Target, an IF rod domain-containing protein from Euteleosteomorpha (possibly one domain of it): MLHKVTKDGLRDVVDIYQREFLGLRERLHSAEQENLKRSKELNLVLDEIKRAIAEKQALRDINRTWASLSGNTTRLEEGKTS

Starting design, a 93-residue minibinder: SEELADALREAARVARRAERNIERLTRAALRRIERIREEVEDDDDEDDDEERLEEAERLISRTLRKVDKLYRGAIEEIDRLRRRALKAARASV

Predicted structure:
Amino acid sequence: MLHKVTKDGLRDVVDIYQREFLGLRERLHSAEQENLKRSKELNLVLDEIKRAIAEKQALRDINRTWASLSGNTTRLEEGKTS
Amino acid sequence: SEELADALREAARVARRAERNIERLTRAALRRIERIREEVEDDDDEDDDEERLEEAERLISRTLRKVDKLYRGAIEEIDRLRRRALKAARASV
Repeated sequence: MLHKVTKDGLRDVVDIYQREFLGLRERLHSAEQENLKRSKELNLVLDEIKRAIAEKQALRDINRTWASLSGNTTRLEEGKTS
Repeated sequence: SEELADALREAARVARRAERNIERLTRAALRRIERIREEVEDDDDEDDDEERLEEAERLISRTLRKVDKLYRGAIEEIDRLRRRALKAARASV
């Protein structure tokens, strides 16, 4: 009786603490899942950087085209009258 | 079972520290990458933009690697504390 209660008592205590350790691991896993959300936030900003670079390049290409067209237009006007 | 209680308290401290460190690391990374974005948006000179993009990519990669290391390290320490405490508790019976 006493020996059995002692063995059952140890098993019960071990079971309780193993569940508590599992709970800590689960909470840390939840923190990792929250960090995956922040990882997505980081990548969203990276995409904003890529879009900003692409926009700057597109504006430069447009300005270069307009400069070429303005030069061509000026040349055409000169050629027409001269 | 004082060893189990002590080990659980220490494991909880390990978990909380890892959570705080991960949060600090990722928040700092977000602030820095937003600053890189602002530099790209505010700087008319495109010559540095490829380097800025590479910096942002490296920042994300390093941050995620450090977060993984913090997570894995915390899990390993919690498991070590559990194993040591269980051994001690069984030996006291």

The site was a long helical stretch of the target, running from Leu10 to Arg60. It offered an aromatic and aliphatic patch (Tyr17, Phe21, Leu24, Leu28), a polar middle (Asn35, Arg38, Ser39), a hydrophobic strip (Leu42, Val45, Leu46, Ile49) and a basic end (Lys56, Arg60). The binder laid two helices along it, with their connecting loop beside the basic end. All structures here were predicted, and every binding outcome was computed from them rather than measured.

Round 1 introduced A15V, N21D and R82E, and the predicted consequence was strengthened binding. On the binder's first helix, Val15 reached target Leu24 and Arg27, where alanine had only grazed Leu28. On the second, Glu82 kept its contact with target Phe21 and added a salt bridge to Arg25, a plausible benefit of reversing the charge. Binder position 21 made no lasting contact either way. All three mutations were carried forward.

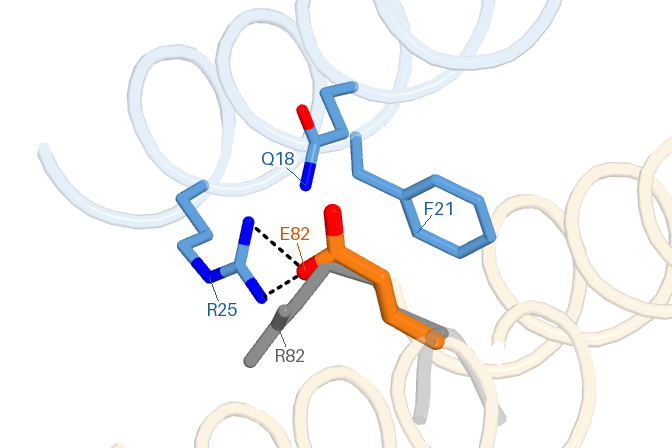
R82E beside target Gln18, Phe21 and Arg25, with the old side chain gray, the new one orange and the target's residues blue. Throughout, dashed lines are the polar contacts of just the one model drawn; some don't hold up in repeat predictions, and the text doesn't count them.

With L30S, R37M and D79N in round 2, the binder was predicted to grip the target worse than the best design so far. Ser30 largely withdrew from target Leu42, Met37 lost arginine's salt bridge to target Glu48, and Asn79 held target Arg25 by a hydrogen bond instead of a salt bridge. Reduced packing and charge pairing probably combined, and the set was dropped.

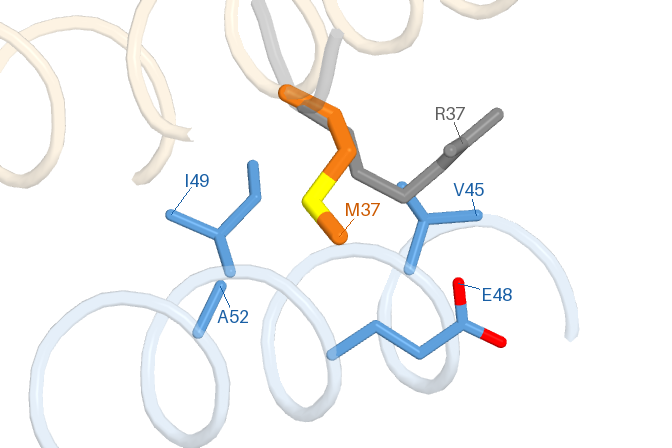
R37M with target Val45, Glu48, Ile49 and Ala52.

In round 3, the computed binding call for A7G, L64T, V67P and R90Y was no change. Near the binder's C-terminus, the Tyr90 ring settled against target Leu10 and Val14, while Thr64 eased away from target Ser39. Pro67 still met target Asn35, but proline and glycine tend to destabilize helices, which may have offset the added packing. The round 1 design stayed.

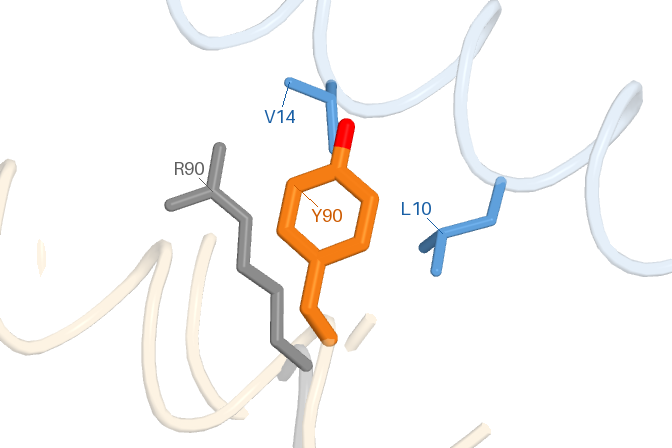
R90Y with target Leu10 and Val14.

Round 4 combined A29Y, L30K, E46L and Y71W, and the modelled consequence was weakened binding. Tyr29 lost alanine's contact with target Leu42, and nearby binder Ile33 and Ile36 lost packing along the hydrophobic strip, suggesting that the ring fitted poorly. In the loop, Leu46 gave up the salt bridge to target Arg60. Although Lys30 paired with target Glu41 and Trp71 reached target His29, the set was discarded.

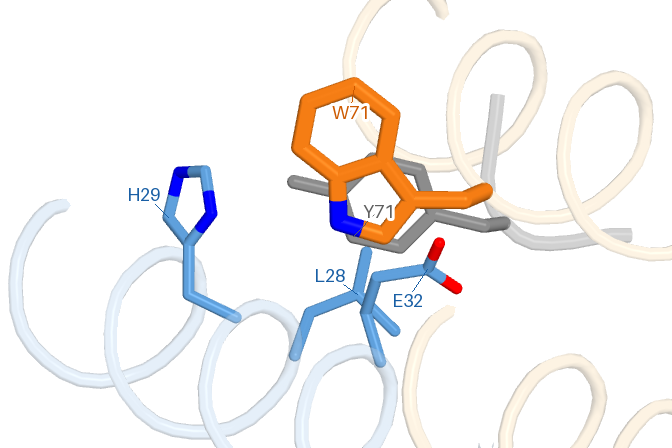
Y71W with target Leu28, His29 and Glu32.

With A12G, D49S and L64G in round 5, the expected grip was about the same. The glycines gave up packing against target Leu24 and Ser39. Early in the second helix, Ser49 stayed against target Ile53 but lost the salt bridge to Lys56, hinting that this charge pair was dispensable. None was retained.

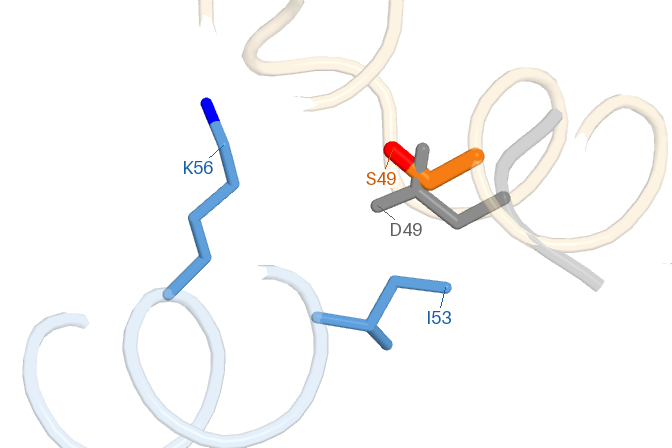
D49S with target Ile53 and Lys56.

The predicted call for R16H, E41R and D79T in round 6 was no change. Late in the first helix, Arg41 formed a salt bridge with target Glu48, while Thr79 reduced the bridge with target Arg25 to a hydrogen bond. These effects may have cancelled, with binder His16 remaining peripheral. The best design so far stood.

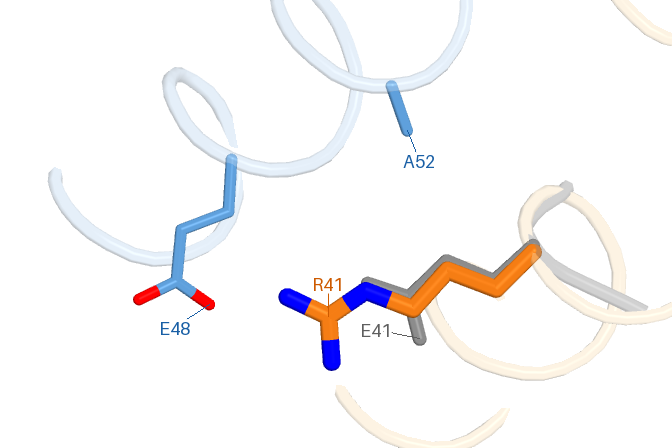
E41R with target Glu48 and Ala52.

Round 7 tried I33L, Y71M and E82H, which weakened predicted binding. On the first helix, Leu33 touched target Leu42 and Val45 but no longer Leu46 or Ile49, so side-chain shape may have mattered even at equal size. His82 lost the salt bridge to target Arg25, whereas Met71 kept tyrosine's partners. The mutations were left behind.

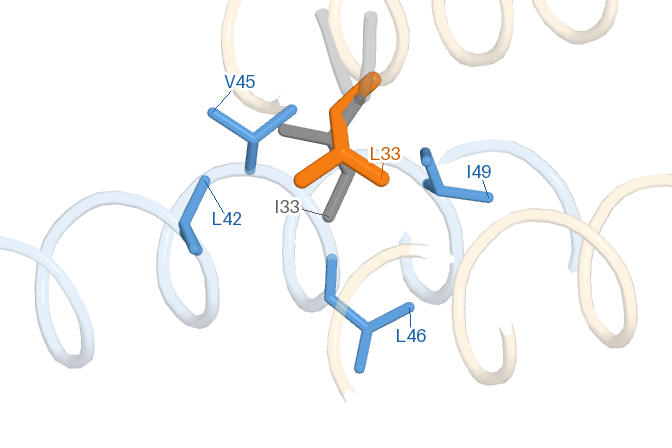
I33L with target Leu42, Val45, Leu46 and Ile49.

With T26S, A74G and I78V in round 8, the modelled binder gripped about as well as before. Ser26 stayed against target Arg38 and gained a hydrogen bond to Asn35. On the second helix, the shorter Val78 still reached target Arg25, while Gly74 only brushed target Leu28. These small trims appeared tolerable but were not adopted.

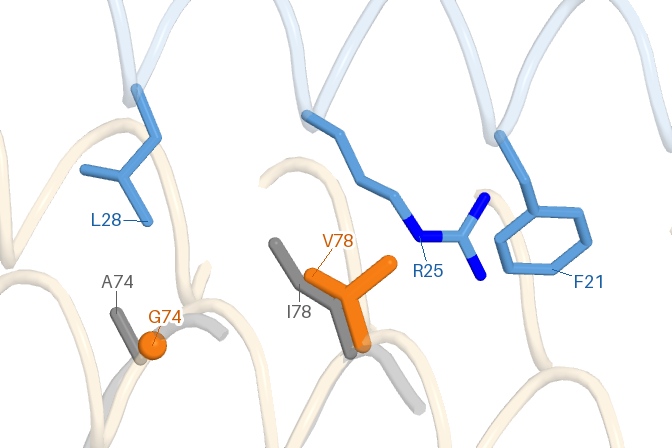
I78V and A74G with target Phe21, Arg25 and Leu28.

For A5R, V15A, L86I and R90Y in round 9, the computed call was no change. Tyr90 again covered target Leu10 and Val14, and Ile86 added target Gln18. Restoring Ala15 exchanged target Leu24 and Arg27 for Leu28, so either valine was not essential or the other mutations compensated. The round 1 design remained.

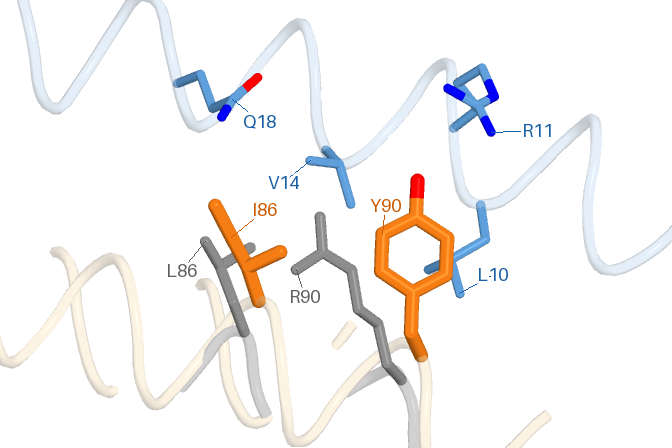
R90Y and L86I with target Leu10, Arg11, Val14 and Gln18.

Round 10 brought L4V, A12Y, I36W and E46D, and the expected consequence was weakened binding. Despite its size, Trp36 scarcely met target Ile49. Tyr12 hydrogen-bonded to target Glu20, but binder Leu8 lost both that residue and target Leu24, suggesting that bulky rings had disturbed the first helix's fit. In the loop, Asp46 preserved the salt bridge to target Arg60. Nothing was kept.

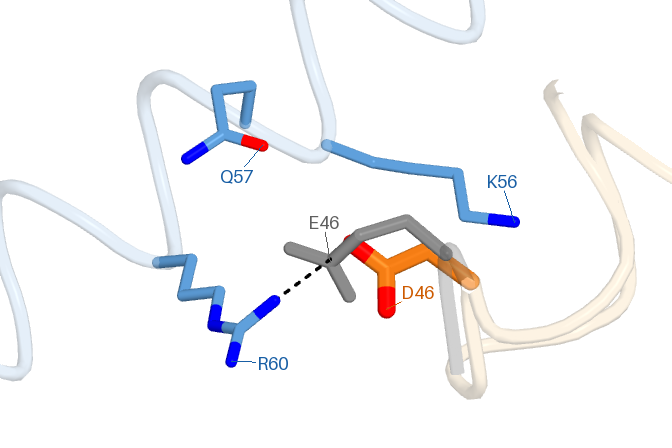
E46D with target Lys56, Gln57 and Arg60.

With L8Y, I22S, T26M and Y71L in round 11, the binder was predicted to grip better. Tyr8 presented a broader, aromatic surface to the same target residues, Tyr17, Glu20, Phe21 and Leu24. In the polar middle, Ser22 hydrogen-bonded to target Asn35, which isoleucine had only skimmed, and flexible Met26 spanned target Asn35, Arg38 and Ser39. Binder Glu23 also gained a salt bridge to target Arg38, while Leu71 traded target Leu28 for Ala31. No single mutation could take the credit, and all four joined the best design so far.

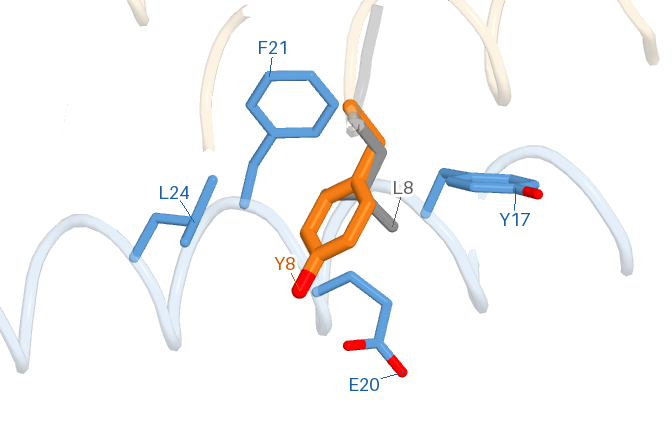
L8Y with target Tyr17, Glu20, Phe21 and Leu24.

Round 12 applied E23K, A29M, L53F and A74E, and the predicted consequence was greatly weakened binding. Lys23 lost the salt bridge to target Arg38, whose charge it now shared, and Glu74 put a charge beside hydrophobic target Leu28. Phe53 reached target Leu46 and Ile49 while binder Ile33 lost both, as though the ring had displaced it. Met29 still touched target Leu42. The round 11 design stayed.

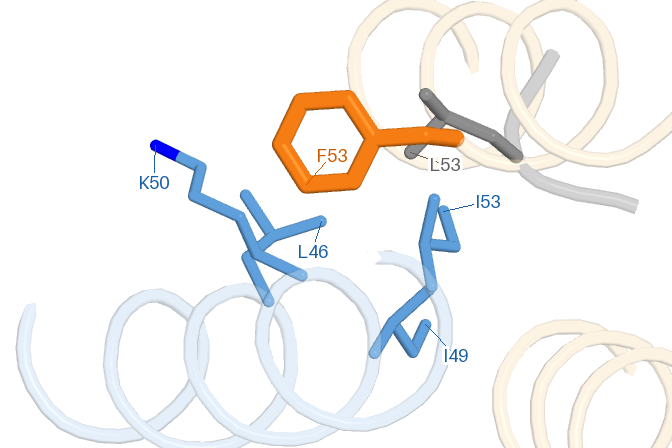
L53F with target Leu46, Ile49, Lys50 and Ile53.

The computed call for E19D, R37V, V40M and L64F in round 13 was a large loss. Short, uncharged Val37 surrendered the salt bridge to target Glu48 and most of arginine's packing, and Met40 lost a backbone hydrogen bond to target Lys56. Phe64 spread across the polar middle, possibly crowding binder Met26, which left target Asn35 and Ser39. Asp19 kept its bridge to target Arg27. The set was dropped.

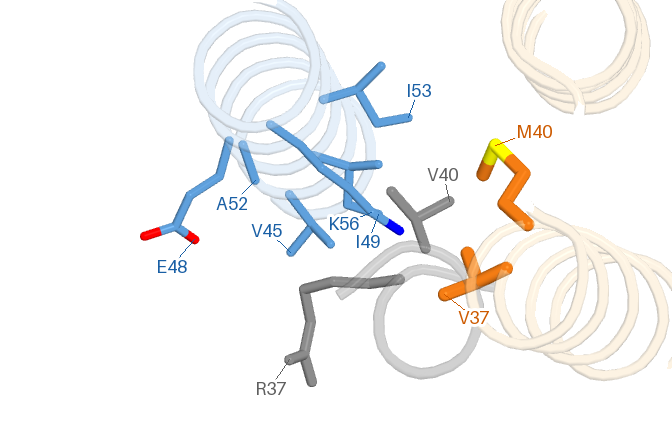
V40M and R37V with target Val45, Glu48, Ile49, Ala52, Ile53 and Lys56.

With R27D, D49N and L86I in round 14, the predicted grip was about the same. Binder Asp27 turned a like-charge encounter with target Arg38 into a salt bridge, but binder Glu23 lost its own, so the arginine apparently just changed partners. Likewise, binder Asp44 paired with target Lys56 as Asn49 let go. Ile86 again added target Gln18. None was carried forward.

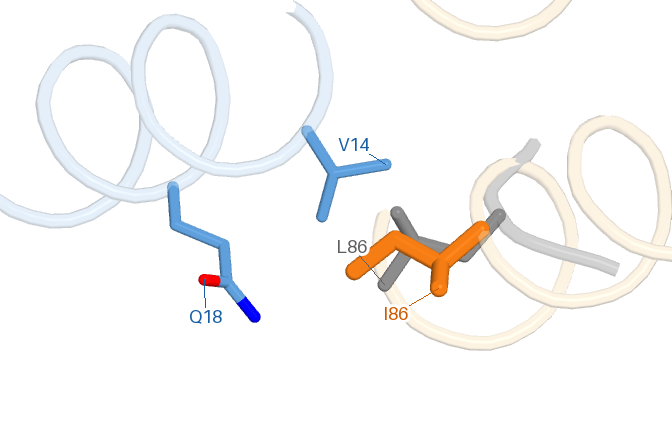
L86I with target Val14 and Gln18.

Round 15 tested R27D, E41R and D49N, which preserved modelled binding. The same partner swaps occurred at target Arg38 and Lys56. Binder Arg41 also replaced a like-charge approach to target Glu48 with a salt bridge, and the contacts did not explain why this brought no gain. The best design so far was unchanged.

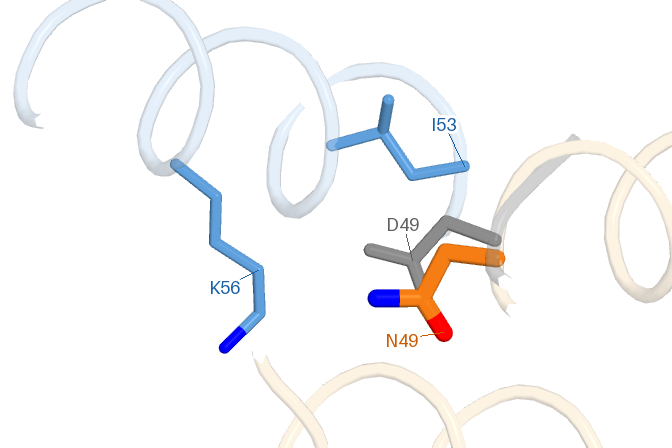
D49N with target Ile53 and Lys56.

For A18V, V40D and L53T in round 16, the predicted call was no change. On the first helix, Val18 leaned on target Leu28 and Asp40 formed a salt bridge with target Lys56. The smaller Thr53 lost target Ile53, however, and binder Glu46 switched from target Arg60 to Arg64. Gains and losses seemed to balance, and the set was not kept.

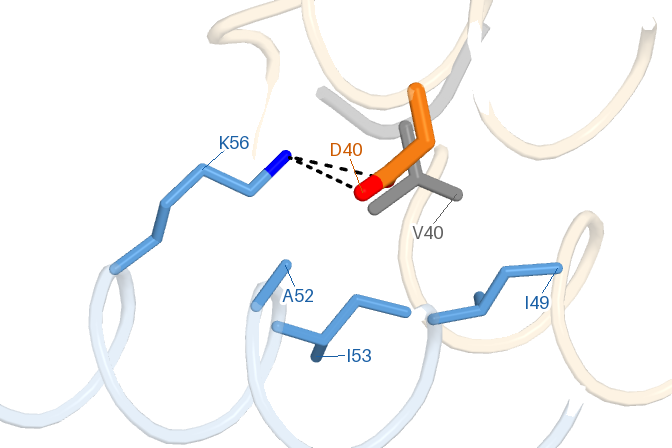
V40D with target Ile49, Ala52, Ile53 and Lys56.

Round 17 introduced A7M, I33T, A56M and A74Y, and the computed consequence was weakened binding. Smaller and more polar, Thr33 touched target Leu42 in place of Val45, Leu46 and Ile49. Met56 reached those residues from the second helix, apparently without making up the difference. Tyr74 loosened the contact with target Leu28, and Met7 stayed marginal. These mutations were discarded.

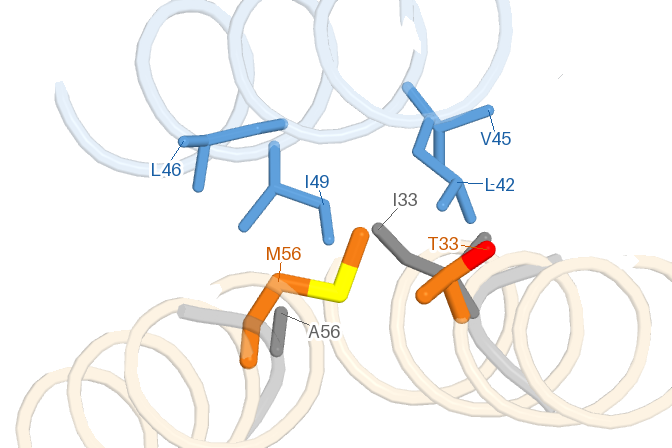
I33T and A56M with target Leu42, Val45, Leu46 and Ile49.

The best design overall came from round 11 and carried L8Y, A15V, N21D, I22S, T26M, Y71L and R82E. It was predicted to bind better than the start, with a confidently modelled interface.

Final design: SEELADAYREAARVVRRAERDSERLMRAALRRIERIREEVEDDDDEDDDEERLEEAERLISRTLRKVDKLLRGAIEEIDRLERRALKAARASV

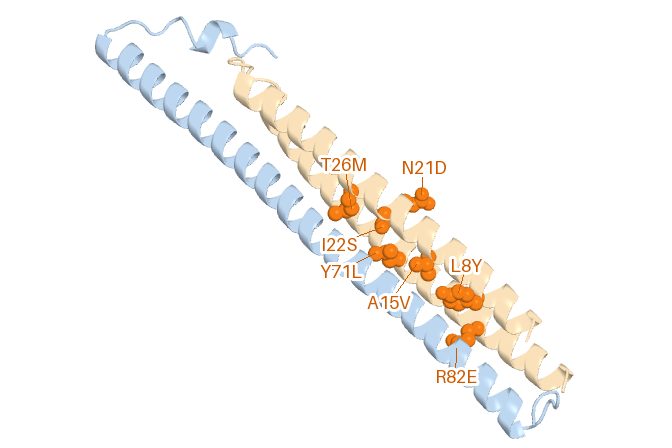
The whole final complex, with the target pale blue, the binder pale orange and the side chains that differ from the start as orange spheres.

Taken together, the predictions favored a binder that matched each zone of the target. At the aromatic patch, that meant packing from binder Tyr8 and an acidic Glu82 facing target Arg25. The polar middle suited a small hydrogen-bonding Ser22, a flexible Met26 and an acid at binder position 23 or 27 for target Arg38. The hydrophobic strip suited branched binder Ile33, supported by Leu30, Ile36 and Ile60, with binder Arg37 both packing and pairing with target Glu48. At the basic end, acidic residues in and near the binder's loop could trade partners with little effect.

Because the mutations came in groups, these preferences remained inferences. The predictions went against sets that replaced binder Ile33, Arg37 or Glu46, put a positive charge at position 23, or added bulk at positions 29, 36, 53, 64 or 74. They favored side chains that fitted without dislodging their neighbours, while extra salt bridges toward the loop and extra packing near the C-terminus brought no evident benefit.